Scientist: The target is desulfoferrodoxin, a bacterial iron protein. The site is a surface of strands and loops, and the binder directed at it is a nanobody.

The target sequence is MTERDQIYKCSICGNIVEVKHAGAGELACCGKSMIVLNANTEDAAIEKHVPQIESTEDGIVVRVGKVDHPMDNDHYIEWITLVAGNEVKTVYLTPNEEPVATFAVTAEEITVYAYCNLHGLWKSNM

The starting nanobody is QGQLVESGGGLVQPGGSLRLSCADAGDYFSLRIMAWYRQAPGKERELVARIFNNGAIRYADFVKGRFTISRDNAKSTLYLQMNSLKPEDTAMYYCARYEYGYGGGGLETYWGQGTRVTVSA

Structure prediction before any mutation:
């Protein structure tokens, strides 16, 4: 059984899907059940992934992480997502860009996510 | 999950060549990201080369064109052709298969037992 907004990933090929409508069935890929992702919240290695949030006049700037994450062709931050109330905004990044996104937002409580193609999903709150 | 079995290591003189092989008994070989790592005595294990399922390849800077990673999906085998070997290349060489883990879904590494390469006169 799935729940809306869950993110599932294939453990073999890495396909990622987000549930838009919850169903009673099982999500499968490559002959196996997909795994539901739970975003990491604490850095444990030299490479930093936890998004850093800075307030601005009309929004925020999100930078990944305390030290800028690599943005190489085979190792980079693929996206940064802002969740604020009922708004969900995603900025997709490409190699050789800075690991940064700017969002216009007025909500006081926000969650941001960042996805690394090698090290998975990370989040922080403000 | 299937076993990874490396072979092809040995003793070789400086300037020599070796070809390492890694047979993967697991399923879905063609969909995997695979790599070679090495570990010299007293050092941390380090990436030598990585090959993605779409054929993209990353080499460590120290390789400098001397090594070539490749894969044969029909034989479920990963290769490392090592040319112009130097004493600094002396290390245990490990085959790695990446799998996406629980939690945030990052890569987790499944290691072979390794094959030793010694470069000395």
């Amino acid at each position: 059984m799935t729940e809306r907004d869950q993110i599932y990933k294939c453990s073999i090929c890495g396909n990622i899907v987000e549930v838009k409508h919850a169903g009673a069935g099982e999500l499968a890929c490559c002959g196996k059940s997909m795994i539901v992702l739970n975003a990491n919240t604490e850095d444990a290695a030299i490479e930093k992934h936890v998004p850093q949030i800075e307030s601005t006049e009309d929004g925020i700037v999100v930078r990944v992480g305390k030290v800028d994450h690599p943005m190489d062709n085979d190792h980079y931050i693929e996206w940064i997502t802002l969740v604020a109330g009922n708004e969900v905004k995603t900025v997709y990044l490409t190699p050789n860009e800075e690991p940064v996104a700017t969002f216009a937002v007025t909500a006081e409580e926000i969650t941001v996510y960042a996805y690394c193609n090698l090290h998975g999903l990370w989040k922080s709150n403000m | 999950q299937g076993q990874l079995v490396e072979s092809g290591g040995g003793l070789v003189q400086p300037g020599g060549s070796l070809r390492l092989s890694c047979a993967d008994a697991g399923d879905y070989f063609s969909l995997r990201i695979m790599a070679w790592y090495r570990q010299a005595p007293g050092k941390e294990r380090e990436l030598v080369a990585r090959i993605f399922n779409n054929g993209a390849i990353r080499y460590a800077d120290f390789v400098k064109g001397r090594f070539t990673i490749s894969r044969d999906n029909a034989k479920s085998t990963l290769y490392l052709q090592m040319n112009s070997l130097k004493p600094e290349d002396t290390a245990m060489y490990y085959c790695a298969r990446y799998e996406y883990g629980y939690g945030g879904g990052g890569l987790e590494t499944y290691w072979g037992q390794g094959t030793r390469v010694t470069v000395s006169a």

How do they meet?

Colleague: All the structures and binding outcomes here are a computer model's predictions, not measurements. Numbering runs sequentially along each chain, without an antibody scheme.

The nanobody's CDR1 loop lies against target Ile12 and Cys30, while CDR2 faces the target's acidic Asp72 and Asp74 and hydrophobic Leu118. CDR3 covers the target's stretch from Lys9 to Gly14, and its backbone forms hydrogen bonds with target Lys9, Ser11, Asn38, Leu118 and Leu121. Each variant is built on and compared with the best design so far, the baseline, and only replacements that improve on it are kept.

Scientist: What does G104I do in CDR3?

Colleague: It is predicted to be strongly deleterious. The backbone of binder Gly104 hydrogen bonds with those of target Asn38 and Leu121, whereas the isoleucine variant has no reliable docked arrangement. Glycine fits tight spaces and adopts backbone angles that branched residues resist, and either property could matter here.

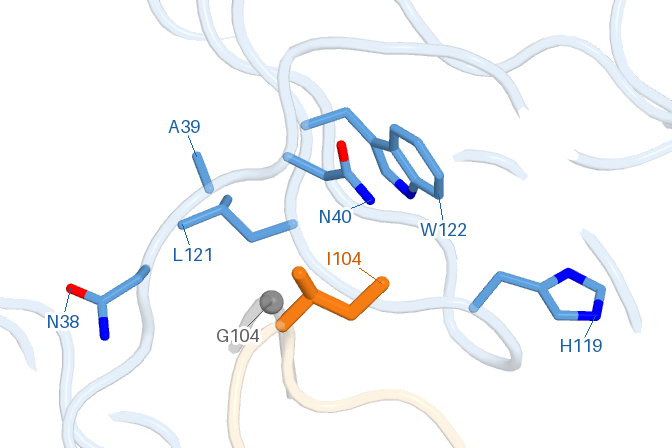
G104I near target Asn38, Asn40 and Leu121, with the old residue in gray, the new in orange and the target's in blue. The close-ups each come from a single predicted structure, whose polar contacts are dashed; the text counts only contacts that most of the models share.

Scientist: And L107G, further along that loop?

Colleague: This is predicted to impair binding severely. Binder Leu107 rests against target Leu118, and their backbones hydrogen bond. With glycine, the nanobody's placement becomes uncertain. Glycine could still make the backbone bond in principle, so the leucine side chain probably supplies hydrophobic contact or steadies the loop.

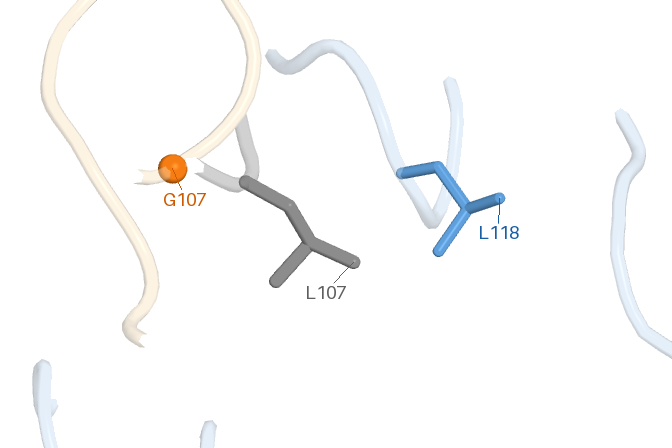
L107G beside target Leu118.

Scientist: What about Y28L/E99Y, spanning CDR1 and CDR3?

Colleague: The predicted effect is strongly negative. Binder Tyr28 lies against target Ile12 and Cys30 and hydrogen bonds to the Cys30 backbone, while binder Glu99 only grazes target Ser11. The variant yields no dependable complex. Losing the ring at 28 or adding bulk at 99 could be responsible, and the pair cannot distinguish them.

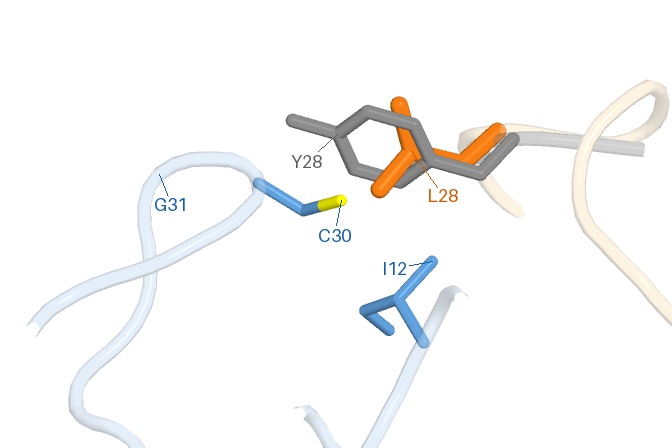
Y28L with target Ile12, Cys30 and Gly31.

Scientist: How does Y100V/G101S fare in CDR3?

Colleague: It is predicted to be neutral, so the baseline stays. Binder Tyr100 spans target Lys9 and Ser11 through Gly14, with a backbone hydrogen bond to Ser11. Valine loses that bond and touches target Lys9, Ser11 and Ile35. Binder Gly101 brushes Ile35, but serine finds no lasting partner. In this pairing, the broad aromatic footprint seems dispensable.

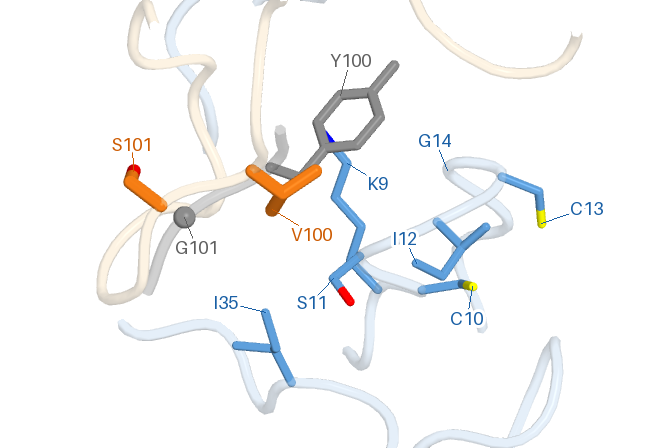
Y100V/G101S with target Lys9 through Gly14 and Ile35.

Scientist: And G104V?

Colleague: Valine is predicted to be highly deleterious. The backbone bonds from binder Gly104 to target Asn38 and Leu121 give way to an uncertain complex. Valine is smaller than isoleucine but also branches right beside the backbone, which suggests that this part of CDR3 needs glycine's small size or flexibility.

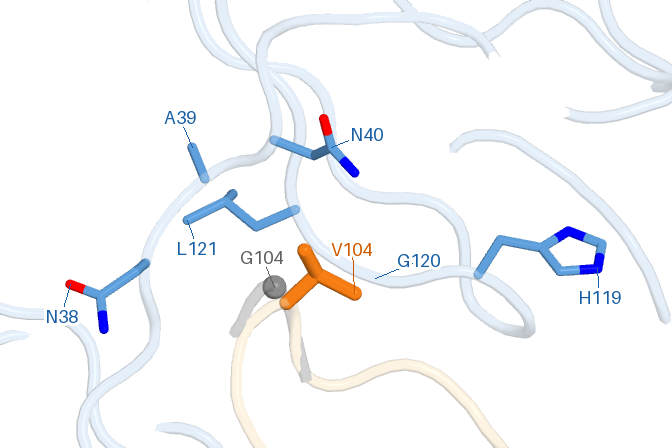
G104V near target Asn38, Asn40 and Leu121.

Scientist: What happens with Y28W, in CDR1?

Colleague: Its predicted effect is neutral, and the replacement is not kept. Like binder Tyr28, tryptophan covers target Ile12 and Cys30, but it lacks the hydrogen bond to Cys30. Binder Arg32 also leaves Ile12, and binder Tyr100 loses its bond to target Ser11. The larger ring may offset those losses.

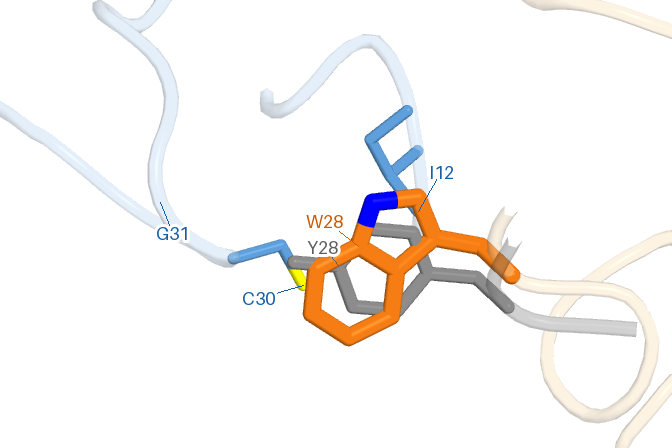
Y28W beside target Ile12, Cys30 and Gly31.

Scientist: What is the effect of Y100F/Y102F?

Colleague: The pair is predicted to impair binding. Both CDR3 rings lose their hydroxyl. Binder Phe100 keeps most of the tyrosine's contacts, including the backbone bond to target Ser11, but leaves target Ile12, while binder Phe102 still meets target Ile35. A polar ring tip may help, though the pair does not show at which position.

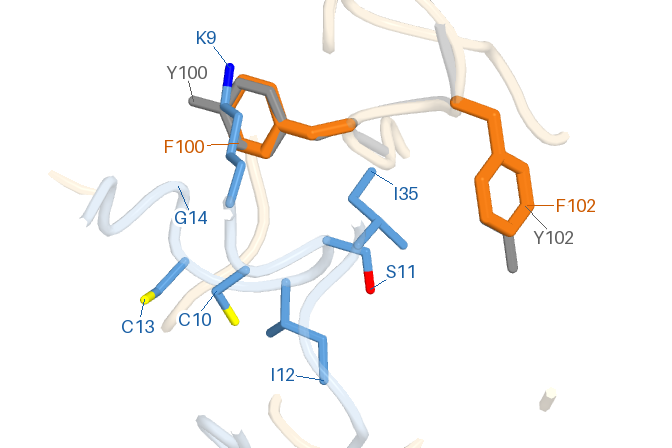
Y100F/Y102F with target Lys9 through Gly14 and Ile35.

Scientist: What does L31V do in CDR1?

Colleague: It is predicted to improve binding and enters the baseline. Binder Leu31 contacts target Ile12, whereas valine sits against target Cys13. The shorter side chain remains hydrophobic and may fit this target loop more comfortably.

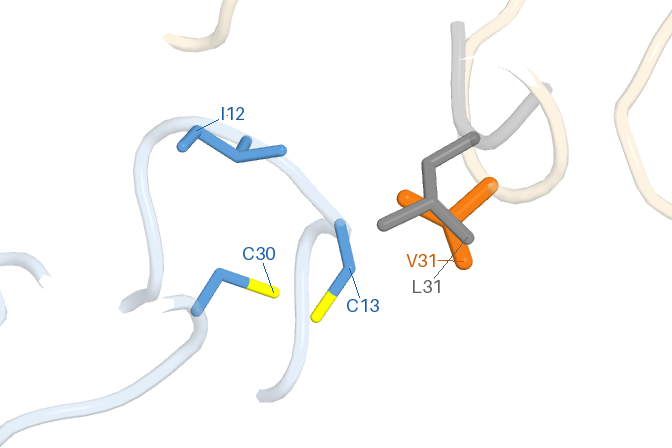
L31V with target Ile12, Cys13 and Cys30.

Scientist: With Val31 in place, what about G106M in CDR3?

Colleague: It is predicted to be deleterious. Binder Gly106 skims target Leu118, His119 and Gly120, while methionine presses against Leu118 and bonds with its backbone. Elsewhere, gains include a salt bridge from binder Glu99 to target Lys32. However, binder Tyr100 leaves target Ile12 and Cys13, and binder Tyr102 leaves target Ile35. The added bulk may shift the loop unfavorably.

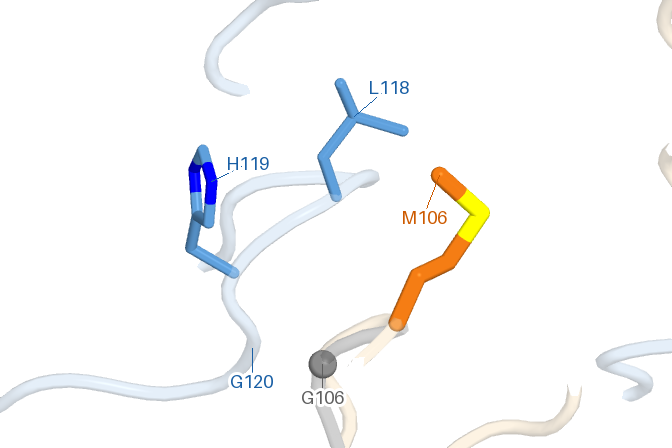
G106M beside target Leu118, His119 and Gly120.

Scientist: And F52L, in CDR2?

Colleague: The predicted effect is positive, so it joins the baseline. Binder Phe52 touches target Asp74 and Leu118. Leucine keeps only Asp74, which binder Ala56 now also reaches. A smaller side chain may let CDR2 settle closer to the acidic patch.

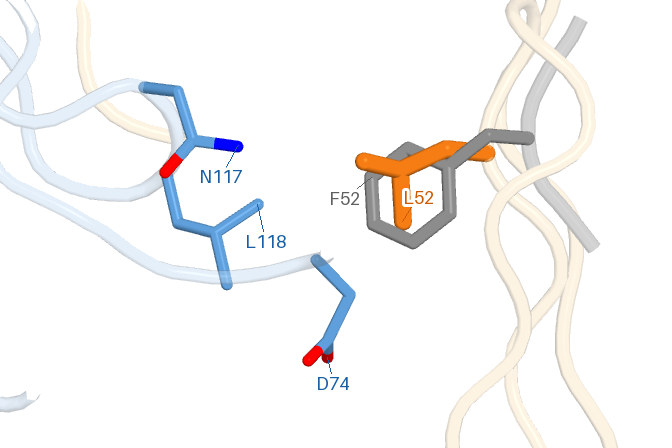
F52L with target Asp74, Asn117 and Leu118.

Scientist: What comes of L52E/G106Y?

Colleague: The pair is predicted to impair binding greatly. Binder Leu52 meets target Asp74 and binder Gly106 skirts target Leu118 through Gly120, but the variant cannot be placed reliably. Glutamate might repel the similarly charged Asp74, tyrosine might crowd CDR3, or both.

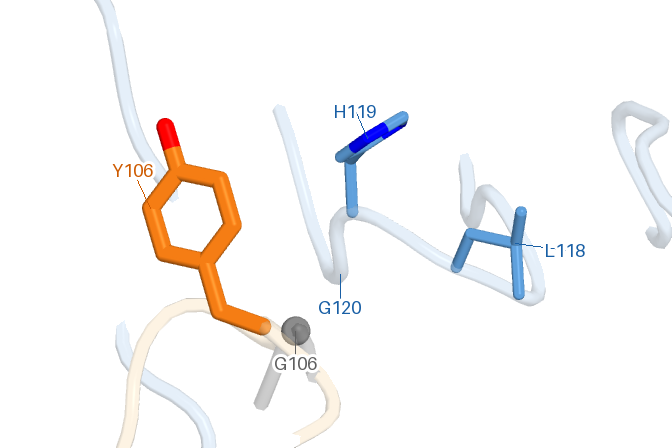
G106Y near target Leu118, His119 and Gly120.

Scientist: How about I33D/G101T?

Colleague: It is predicted to be beneficial, and both replacements are carried forward. Position 33 in CDR1 has no stable target contact before or after. In CDR3, Gly101 only brushes target Ile35, and threonine lightly touches target Ser11 as well. The backbone of binder Gly103 gains a hydrogen bond to target Asn40, while binder Tyr100 leaves target Ile12, Cys13 and Gly14. These contacts do not clearly explain the gain, and neither replacement can be credited alone.

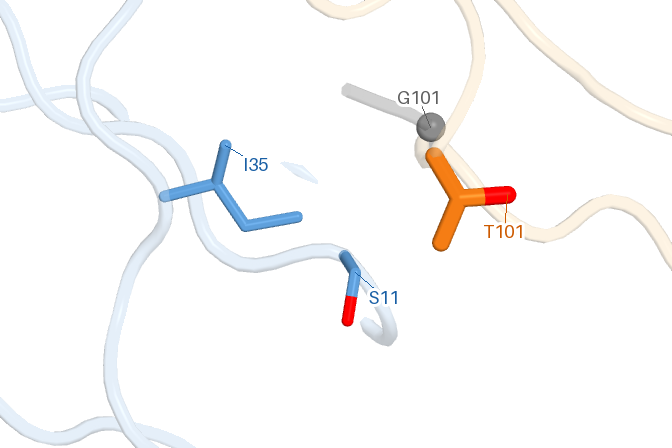
G101T with target Ser11 and Ile35.

Scientist: And V31L/L52N?

Colleague: The predicted effect is sharply negative. Binder Val31 contacts target Cys13 and binder Leu52 contacts target Asp74, while the variant has no trustworthy arrangement. It reverses an earlier gain and makes position 52 polar, so both changes may contribute.

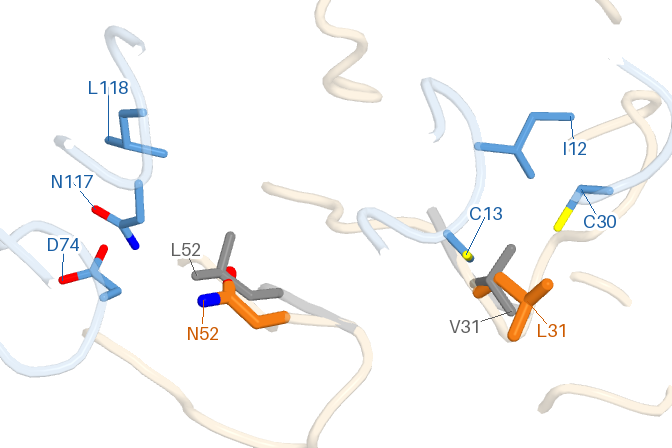
V31L/L52N with target Ile12, Cys13, Asp74 and Leu118.

Scientist: What does E99T do in CDR3?

Colleague: It is predicted to impair binding. The binder loses a negative charge, but both glutamate and threonine merely brush target Ser11, so the contacts leave this unexplained.

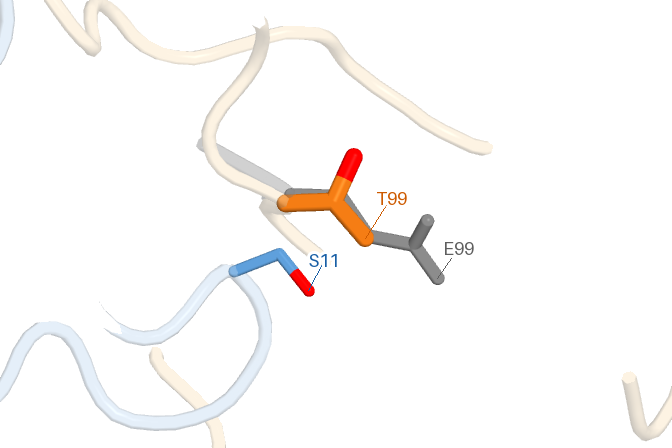
E99T beside target Ser11.

Scientist: How does L107F fare?

Colleague: Phenylalanine is predicted to be deleterious. It keeps the leucine's contact and backbone bond with target Leu118 and adds target His119, while binder Glu99 gains closer contact with target Ser11 and a salt bridge to target Lys32. Binder Gly103 switches its hydrogen bond from target Asn40 to Asn38. The ring may displace the loop, at a cost the extra contacts do not repay.

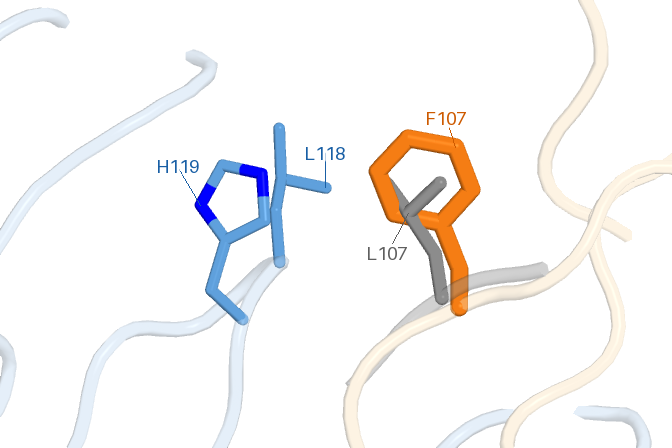
L107F with target Leu118 and His119.

Scientist: What about R50K, in CDR2?

Colleague: This is predicted to impair binding severely. Binder Arg50 lies against target Asp74 and Leu118 and forms a salt bridge with Asp74. Lysine keeps the charge, yet gives no convincing complex. Arginine's reach and flat, hydrogen-bonding tip probably matter.

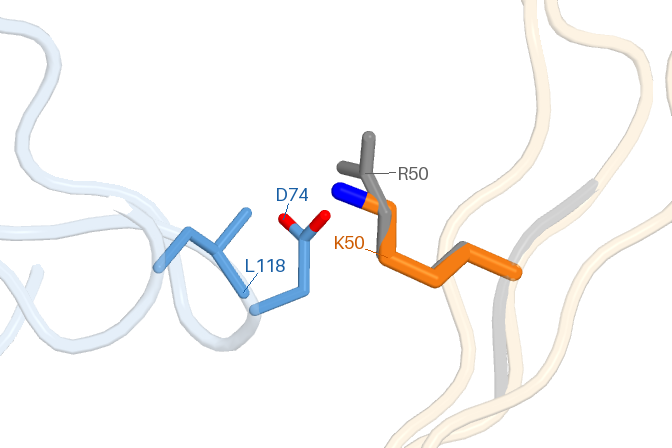
R50K laid onto the earlier design's pose, with target Asp74 and Leu118.

Scientist: And G105K, in CDR3?

Colleague: The predicted effect is strongly negative. The backbone of binder Gly105 hydrogen bonds to target Lys9, whereas the variant's placement is uncertain. Lysine may crowd the site or restrict the loop, and its charge could also repel Lys9.

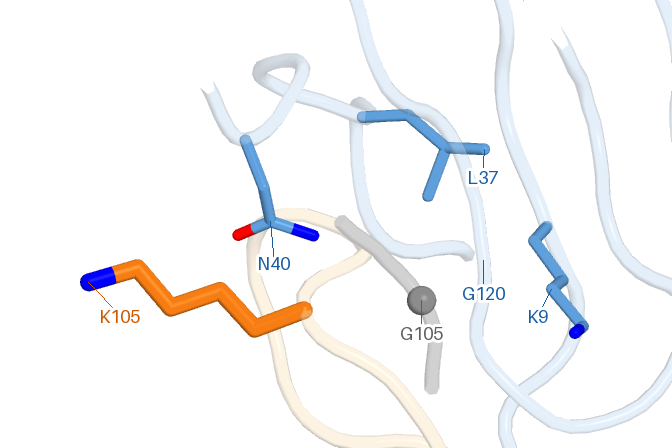
G105K laid onto the earlier design's pose, with target Lys9, Leu37, Asn40 and Gly120.

Scientist: What happens with G105N?

Colleague: It too is predicted to be highly deleterious. Asparagine touches and hydrogen bonds to target Asn40, but the bond to target Lys9 disappears. Binder Gly103 loses its own bond to Asn40, and binder Leu107 loses its backbone bond with target Leu118. Since asparagine is uncharged, size or backbone geometry is the likelier problem shared with lysine.

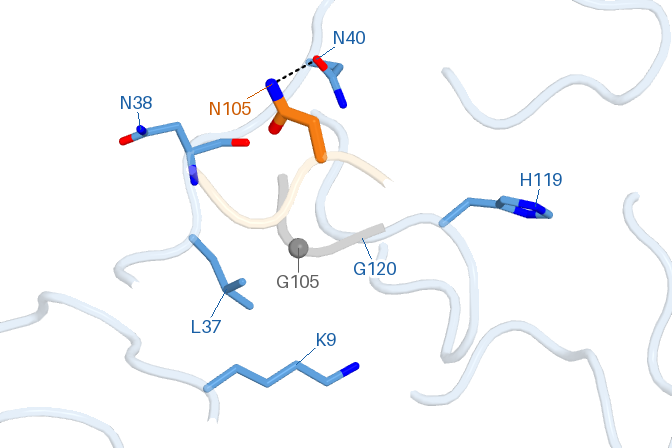
G105N with target Lys9, Asn38 and Asn40.

Scientist: Which design is best overall?

Colleague: The one carrying L31V/I33D/F52L/G101T, which is predicted to bind far better than the start and has a confidently modelled interface.

Its sequence is QGQLVESGGGLVQPGGSLRLSCADAGDYFSVRDMAWYRQAPGKERELVARILNNGAIRYADFVKGRFTISRDNAKSTLYLQMNSLKPEDTAMYYCARYEYTYGGGGLETYWGQGTRVTVSA

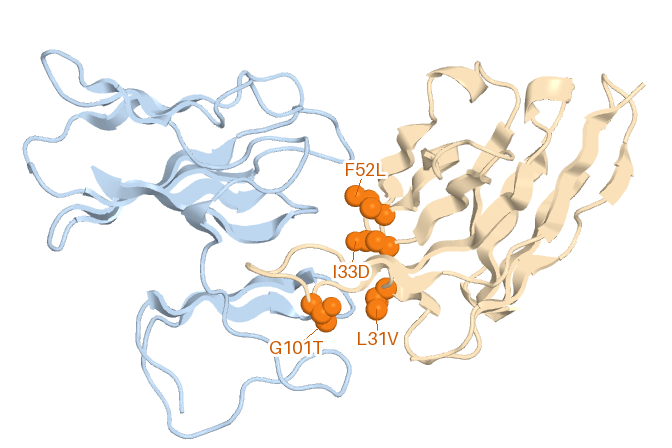
The final complex, with the target pale blue, the binder pale orange and side chains that differ from the start as orange spheres.

Scientist: What does this target want from a binder?

Colleague: The predictions favor a CDR3 that binds largely through its backbone, with binder Gly103, Gly104 and Gly105 reaching target Asn40, Leu121 and Lys9, and binder Leu107 against target Leu118. In CDR2, Arg50 and Arg58 pair with the target's acidic patch, with leucine preferred to phenylalanine at 52. In CDR1, an aromatic residue at 28 and a compact valine at 31 suit target Ile12, Cys13 and Cys30. Binder Asp33 and Thr101 are favored as a pair, and glutamate is favored over threonine at 99.

The predictions argue against adding side chains at binder positions 104 through 106, swapping Arg50 for lysine, replacing Leu107 with glycine or phenylalanine, and removing the hydroxyls of Tyr100 and Tyr102 together. Polar residues at 52 are suspect, though seen only alongside other replacements.